# Reading the interface of a minibinder for a DUF7079 protein

A tyrosine on one of the target's helices meets both helices of the starting minibinder, offering an aromatic ring for hydrophobic contact and a hydroxyl for hydrogen bonding. It belongs to a DUF7079 family protein from Chromobacterium.

Target sequence: MENEDELKELCISLSDLFAASDIDYKQIAKKAAKYQISQVENTLFNLVGPILWRECYSTTPEVWGYSGDWLWSEIQNNLTEEKNSNAIKKAYFYIRSIFIKWTIRDEWNRLKDEIHACKSQASQGQ

Starting binder, 65 residues: SSEEKALEILLRMIEFLEQFPSRKAKLEAAAASGSSGDAEDELRRRKREAFAEFAELEDEFLEYN

Predicted complex (target, then binder):
Amino acid sequence: MENEDELKELCISLSDLFAASDIDYKQIAKKAAKYQISQVENTLFNLVGPILWRECYSTTPEVWGYSGDWLWSEIQNNLTEEKNSNAIKKAYFYIRSIFIKWTIRDEWNRLKDEIHACKSQASQGQ
Amino acid sequence: SSEEKALEILLRMIEFLEQFPSRKAKLEAAAASGSSGDAEDELRRRKREAFAEFAELEDEFLEYN
């Protein structure tokens, strides 16, 4: 309960990586910097990506009429489905996560660099 | 059976992903030889094609699960 709102905000922030243009990596990184990189990676590829990867392949990428509440609801529905799934479907989820990693690898690498920059600045006491 | 169909589609998805290193290398070579604008457009088009291929496999898989 106490961390659910923070995870929701992280998911909403990470959803910007699936935008068609003008990703503000520094803004995302500021919100992500308080988390371990492995947690950010897991959230991106196992929670957010499954909901939004088809939006990246849309021929009308400027159609981003979803809300943070919608995204969070879809994430919760997807987690419930994954929990109740058989071994064949679990293998499918793993394969899908690999495909998602392929599609936004460059964006994720750029975000990781900005997160590391944010963490370095914080430890140095700006 | 539905399970046999789902497994066949999973194998097709795996085969699709196994082609990924070769397809990526071809795209990177083409981008390196082109202008940034033309190379960026070609990369976007090829990513869209790969998305559509995988989305069709995913839709087919979900019909049996």

That tyrosine is Y92. Binder helix 1 lies along target I88, Y92, I95, I98, F99 and W102, while helix 2 shares much of this surface and also reaches target W53, R54 and Y57. All interfaces here are generated by a model, and their effects on binding are predicted rather than measured. Each candidate is built from the best design so far, the parent, and compared with it.

## 1. F20→Y

What does F20→Y, an added hydroxyl on helix 1, do? Predicted affinity stays about the same. The tyrosine keeps phenylalanine's contact with target W102 and also reaches T103, but the extra reach brings no clear benefit, and the starting design remains the parent.

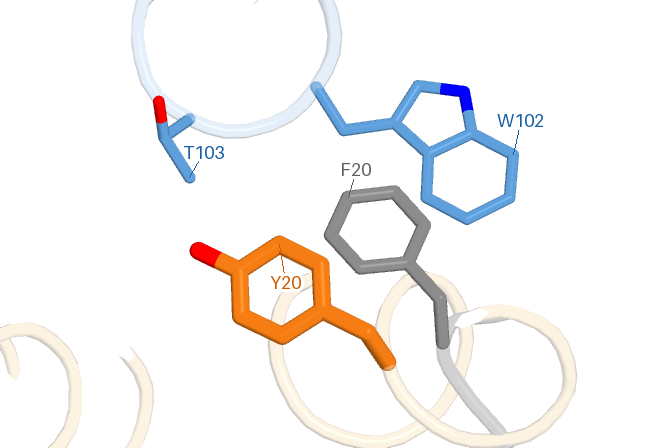
F20→Y beside target W102 and T103, with the old side chain gray, the new one orange and target residues blue. Here and below, any dashes link polar atoms that lie close in one sampled model; only those that persist from model to model count as bonds in the text.

## 2. F51→M/E63→K/N65→M

How does F51→M/E63→K/N65→M, in helix 2 and the tail beyond it, fare? It ranks higher and becomes the parent. M51 keeps the old ring's contacts with target Y57, F99 and T103 while exchanging C56 for W53. M65 touches target I88 as well as K89, and position 63 has no stable partner before or after. Flexible, nonpolar methionines may fit these surfaces better, though no single replacement can take the credit.

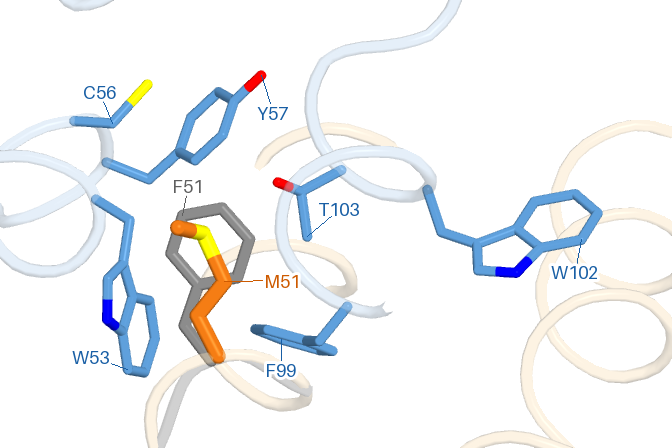
F51→M among target W53, C56, Y57, F99, W102 and T103.

## 3. L7→I

Does moving a side-chain branch with L7→I matter on helix 1? The ranking hardly moves, and the parent stays. Either isomer rests against target I88, suggesting that this contact accepts both shapes. Binder M13 picks up a contact with target I95, to no evident advantage.

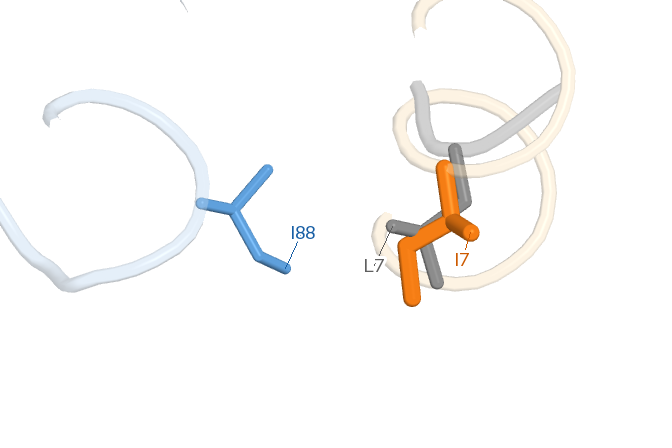
L7→I next to target I88.

## 4. F20→V/R44→K/A50→E

What follows from F20→V/R44→K/A50→E, spread over both helices? Predicted affinity is essentially unchanged, so the parent is kept. The small valine only grazes target W102, position 44 stays uninvolved, and position 50 still just brushes target F99. Binder K47 gains a salt bridge to target E107. Either that offsets the lost ring, or the ring contributes little here.

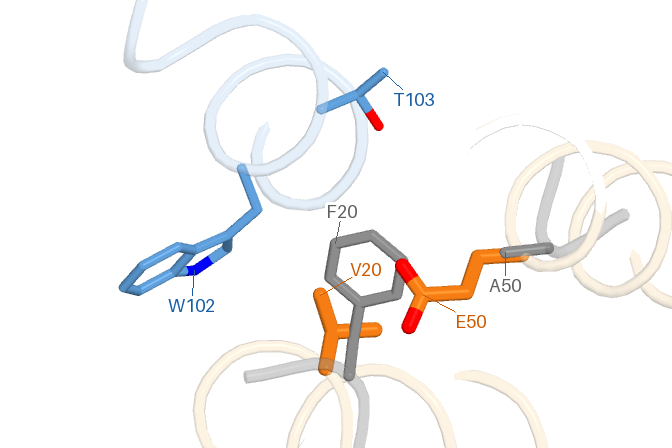
F20→V and A50→E, with target W102 and T103.

## 5. L17→Y/A50→L/F61→D

Where does L17→Y/A50→L/F61→D land? It ranks far lower and is discarded. On helix 1, Y17 meets target I95, I98 and F99 as leucine does, and on helix 2, L50 reaches target W102. D61, however, gives up the phenylalanine's hold on target I88 and Y92. Helix 1 contacts also shift: binder L10 leaves target Y92 and I95 for I88 and A91, and binder A6 takes over from E3 at target I88. A short, charged side chain probably suits position 61 poorly, but extra bulk at 17 could also contribute.

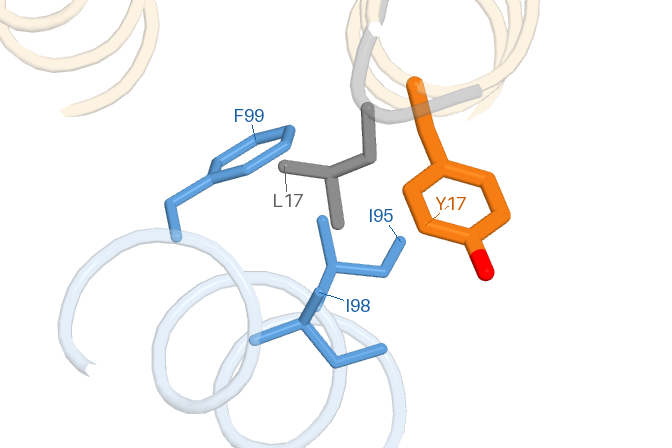
L17→Y against target I95, I98 and F99.

## 6. E3→Y/F54→N/F61→M

What about E3→Y/F54→N/F61→M, which alters the start of helix 1 and two rings on helix 2? Predicted affinity decreases sharply, and the parent stands. The candidate cannot be placed reliably on the target, so only the old contacts offer clues. Binder F54 nestles among target W53, I95, R96 and F99, while binder E3 and F61 both touch target I88. A small, polar asparagine plausibly leaves the F54 pocket underfilled, although its effect is not isolated.

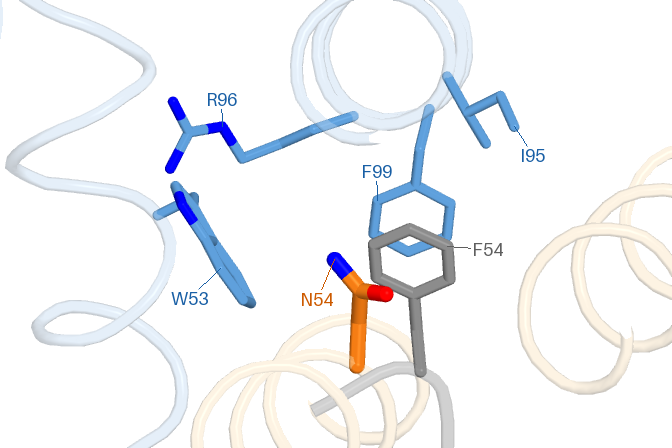
F54→N amid target W53, I95, R96 and F99.

## 7. F54→W/E58→W/F61→Y/L62→E

How does helix 2 respond to F54→W/E58→W/F61→Y/L62→E? This candidate ranks much lower and is dropped. With no dependable bound structure, its contacts are unknown. In the parent, E58 forms a salt bridge with target R54 and a hydrogen bond with Y92. Tryptophan cannot supply that charge, and large rings a turn apart at 54 and 58 may crowd the interface. Any of the four replacements could share the blame.

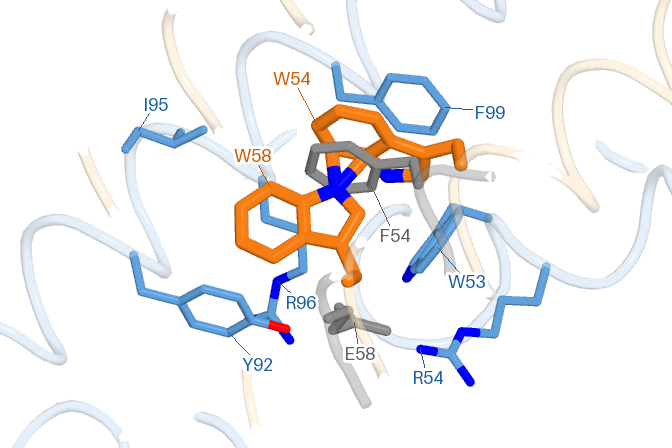
E58→W and F54→W, with target W53, R54, Y92, I95, R96 and F99.

## 8. F20→Y

What does F20→Y do now that the parent carries M51, K63 and M65? The two designs rank about level, and the parent is retained. Both rings lean on target W102, and the hydroxyl forms no steady hydrogen bond, which may be why it adds so little.

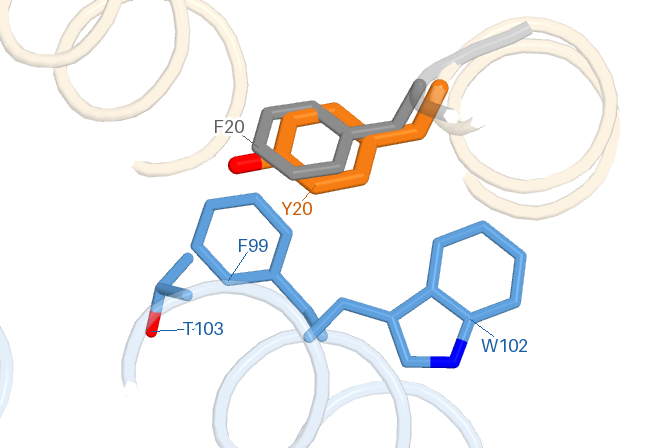
F20→Y near target F99, W102 and T103.

## 9. A55→G

What happens when A55→G removes a methyl group from helix 2? Predicted affinity holds steady, and alanine stays. Position 55 hydrogen-bonds to target R54 through its backbone, which glycine can do too. Binder L10 also gains a contact with target A91, without apparent effect.

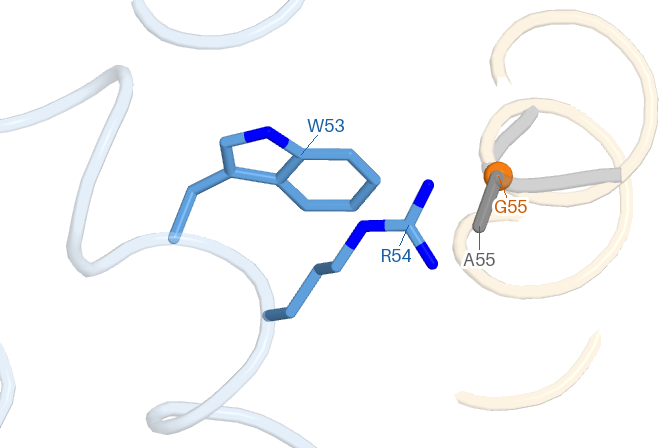
A55→G beside target W53 and R54.

## 10. P21→Q

Does P21→Q in helix 1 change the ranking? Not appreciably, so the parent remains. Glutamine generally suits a helix better than proline, but both lie against target W102. Binder L10 again picks up target A91 with no clear gain.

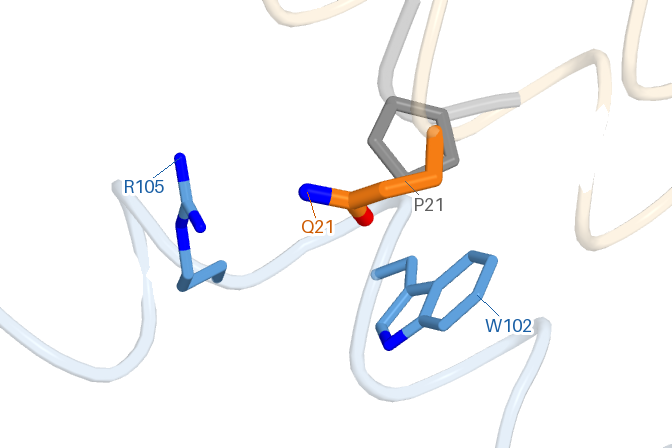
P21→Q with target W102 and R105.

## 11. F20→Y/R23→N/A52→V/A55→G

What comes of F20→Y/R23→N/A52→V/A55→G, two replacements on each helix? It ranks alongside the parent and is not adopted. Position 20 still meets target W102, the backbone at 55 still bonds to target R54, and positions 23 and 52 have no lasting partners. The salt bridge from binder K47 to target E107 reappears, once more without an improvement.

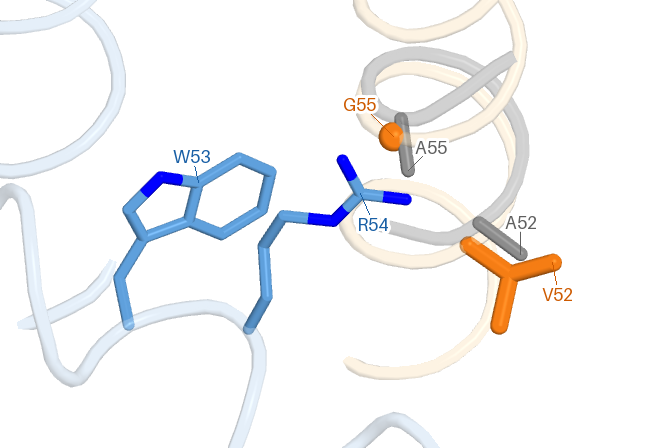
A55→G and A52→V, with target W53 and R54.

## 12. A52→V

And A52→V by itself, on helix 2? There is little change in predicted affinity, and the parent is kept. Valine reaches target Y57, which the parent's alanine does not steadily touch. An added contact need not mean a better design.

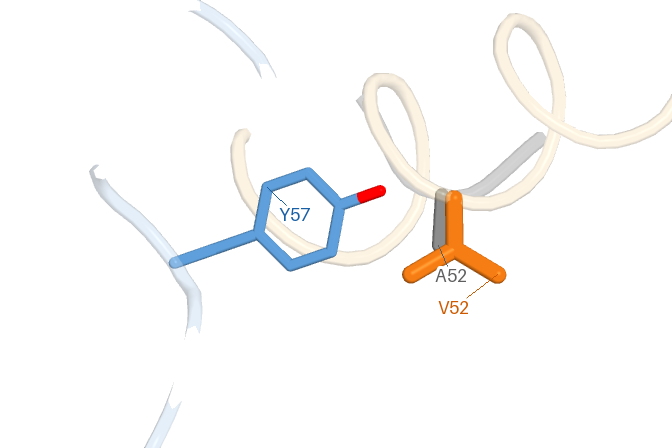
A52→V next to target Y57.

## 13. L7→I/F20→Y/P21→Q/L62→Y

How does L7→I/F20→Y/P21→Q/L62→Y, spanning both helices, compare? Predicted affinity increases, and all four replacements pass into the new parent. Whereas L62 only skims target K89 and Y92, Y62 lies against target Y92 and E81 and hydrogen-bonds to the latter. Binder Y20 now touches target F99 as well as W102 and hydrogen-bonds to T103, while binder I7 and Q21 keep their predecessors' partners. Elsewhere, binder M13 gains target I95, and binder K47 gains contact and a hydrogen bond with target Y57.

Since the other three replacements are each neutral alone, Y62 is the likeliest contributor. It is not tested alone, however, and the combination may matter.

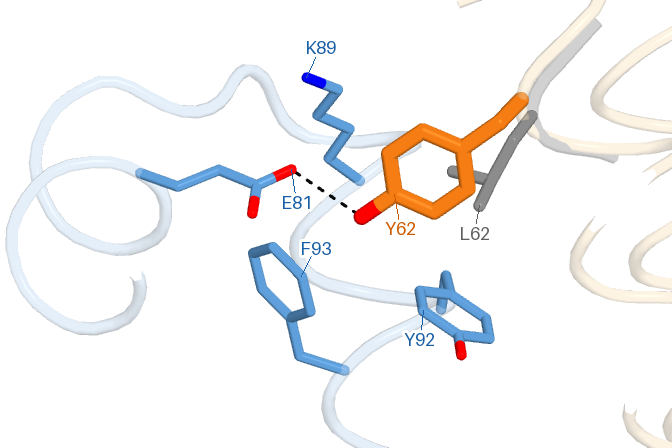
L62→Y among target E81, K89, Y92 and F93.

## 14. A6→G/R48→N/F61→W

What is the effect of A6→G/R48→N/F61→W, which shrinks two side chains and enlarges another? The ranking is much the same, and the parent stays. W61 covers target I88, K89 and Y92 just as phenylalanine does. G6 loses a marginal touch on target I88, and N48 keeps only a trace of arginine's contact with the target's Y57–T59 loop. Binder Y62 gains a hydrogen bond to target Y92, while binder Y20 loses its bond to target T103, so gains and losses may cancel.

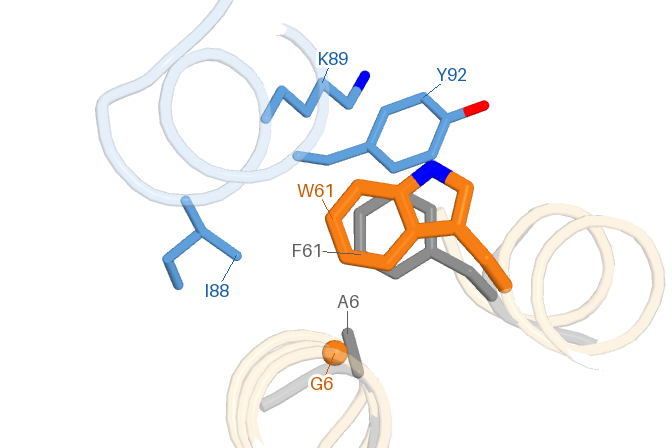
F61→W and A6→G, with target I88, K89 and Y92.

## 15. K47→L

What happens when K47→L exchanges a charge for a nonpolar side chain on helix 2? The candidate ranks higher and takes over as parent. Lysine touches target Y57 and T103, hydrogen-bonds to Y57 and the T103 backbone, and forms a salt bridge with E107. Leucine simply rests against target Y57. Elsewhere, binder Y20 settles against target T103 and binder F54 loses touch with target Y92.

The contacts alone do not explain the gain. One inference is that lysine's polar bonds fail to repay the cost of stripping water from its charge, a cost leucine avoids.

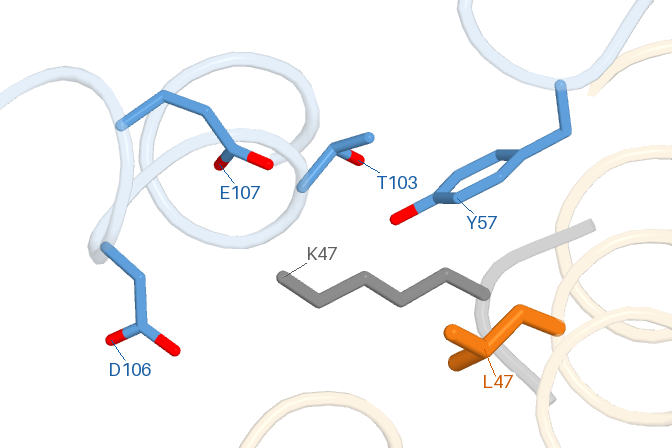
K47→L near target Y57, T103, D106 and E107.

## 16. K24→S/A25→L/A55→G

Which way does K24→S/A25→L/A55→G move predicted affinity? It decreases, so the parent is retained. On helix 1, K24 lies along target W102 and T103 and hydrogen-bonds to the T103 backbone. Serine keeps none of this, although binder L25 newly reaches target W102. G55 preserves the backbone bond to target R54. Losing the long lysine is a plausible cause, but the other replacements cannot be excluded.

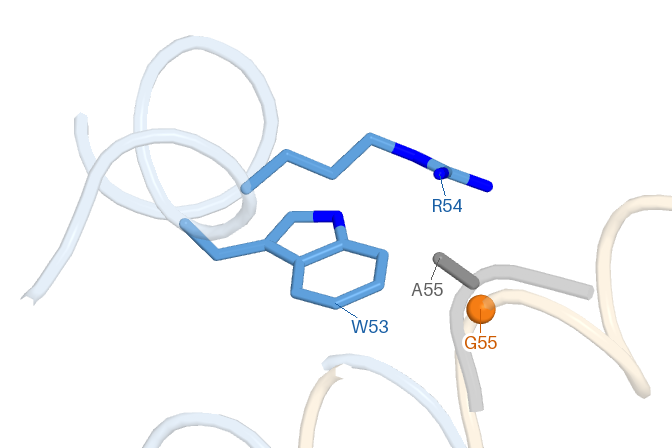
A55→G alongside target W53 and R54.

## 17. A55→G

What does A55→G do alone in this parent? It ranks about equal and is not carried forward. Glycine now only grazes target W53 and R54, losing the backbone bond, while binder R44 gains a contact with target Y57. This suggests that the previous decrease involves the replacements at 24 and 25, without separating the two.

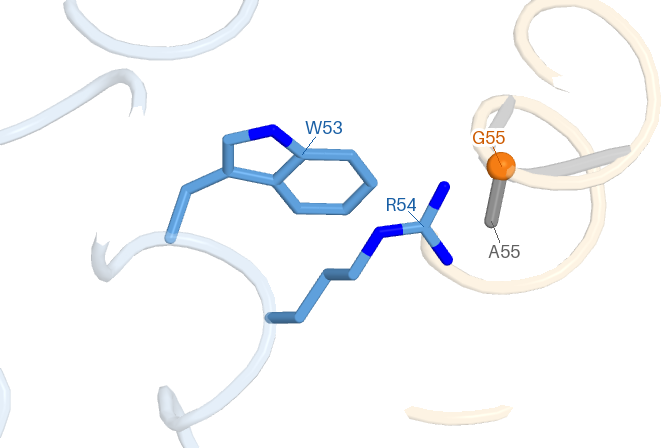
A55→G shown with target W53 and R54.

## 18. F54→E/E58→L/Y62→L

Where does F54→E/E58→L/Y62→L, along one face of helix 2, rank? Far lower than the parent, which is kept. No trustworthy bound arrangement emerges, so any explanation rests on the old contacts. E54 would put a charge into a largely hydrophobic pocket, L58 cannot make glutamate's polar bonds to target R54 and Y92, and L62 lacks the hydroxyl for target E81. Their separate costs are unknown.

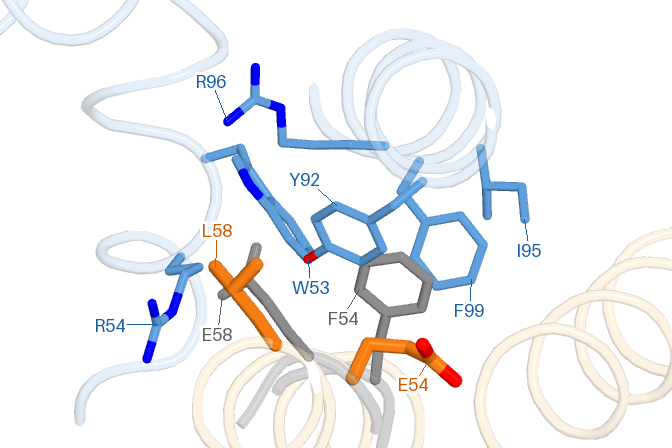
E58→L and F54→E, with target W53, R54, Y92, I95, R96 and F99.

## The resulting design

The best design overall is candidate 15, which ranks far higher than the start and carries L7→I/F20→Y/P21→Q/K47→L/F51→M/L62→Y/E63→K/N65→M. Its interface is predicted with confidence.

Final sequence: SSEEKAIEILLRMIEFLEQYQSRKAKLEAAAASGSSGDAEDELRRRLREAMAEFAELEDEFYKYM

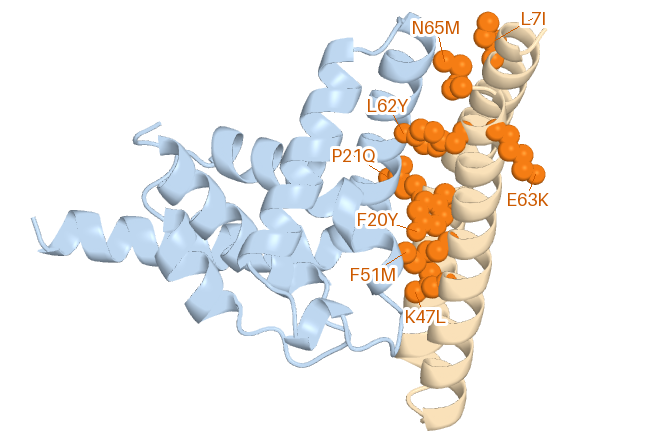
The whole final complex, with the target pale blue, the binder pale orange and side chains that differ from the start as orange spheres.

## What does this target want from a binder?

The predictions favor a hydrophobic face supported by well-placed polar bonds. On helix 1, nonpolar side chains at 7, 10, 13, 14, 16 and 17 cover the target from I88 to F99. Positions 20 and 21 tolerate some variety beside target W102, while the K24/A25 pair is preferred to serine and leucine.

On helix 2, the favored design keeps F54 among target W53, I95, R96 and F99, acidic residues at 58 and 59 facing target R54, and an aromatic ring at 61 over target I88 and Y92. Leucine in place of lysine at 47, against target Y57, is the only gain traced to one replacement. Methionines at 51 and 65 and a tyrosine at 62, reaching target E81, are favored as parts of combinations.

The predictions give little reason to add contacts for their own sake. Above all, they disfavor combinations that replace binder F54, remove the charge at 58 or put aspartate at 61, although each of those large losses involves several replacements at once.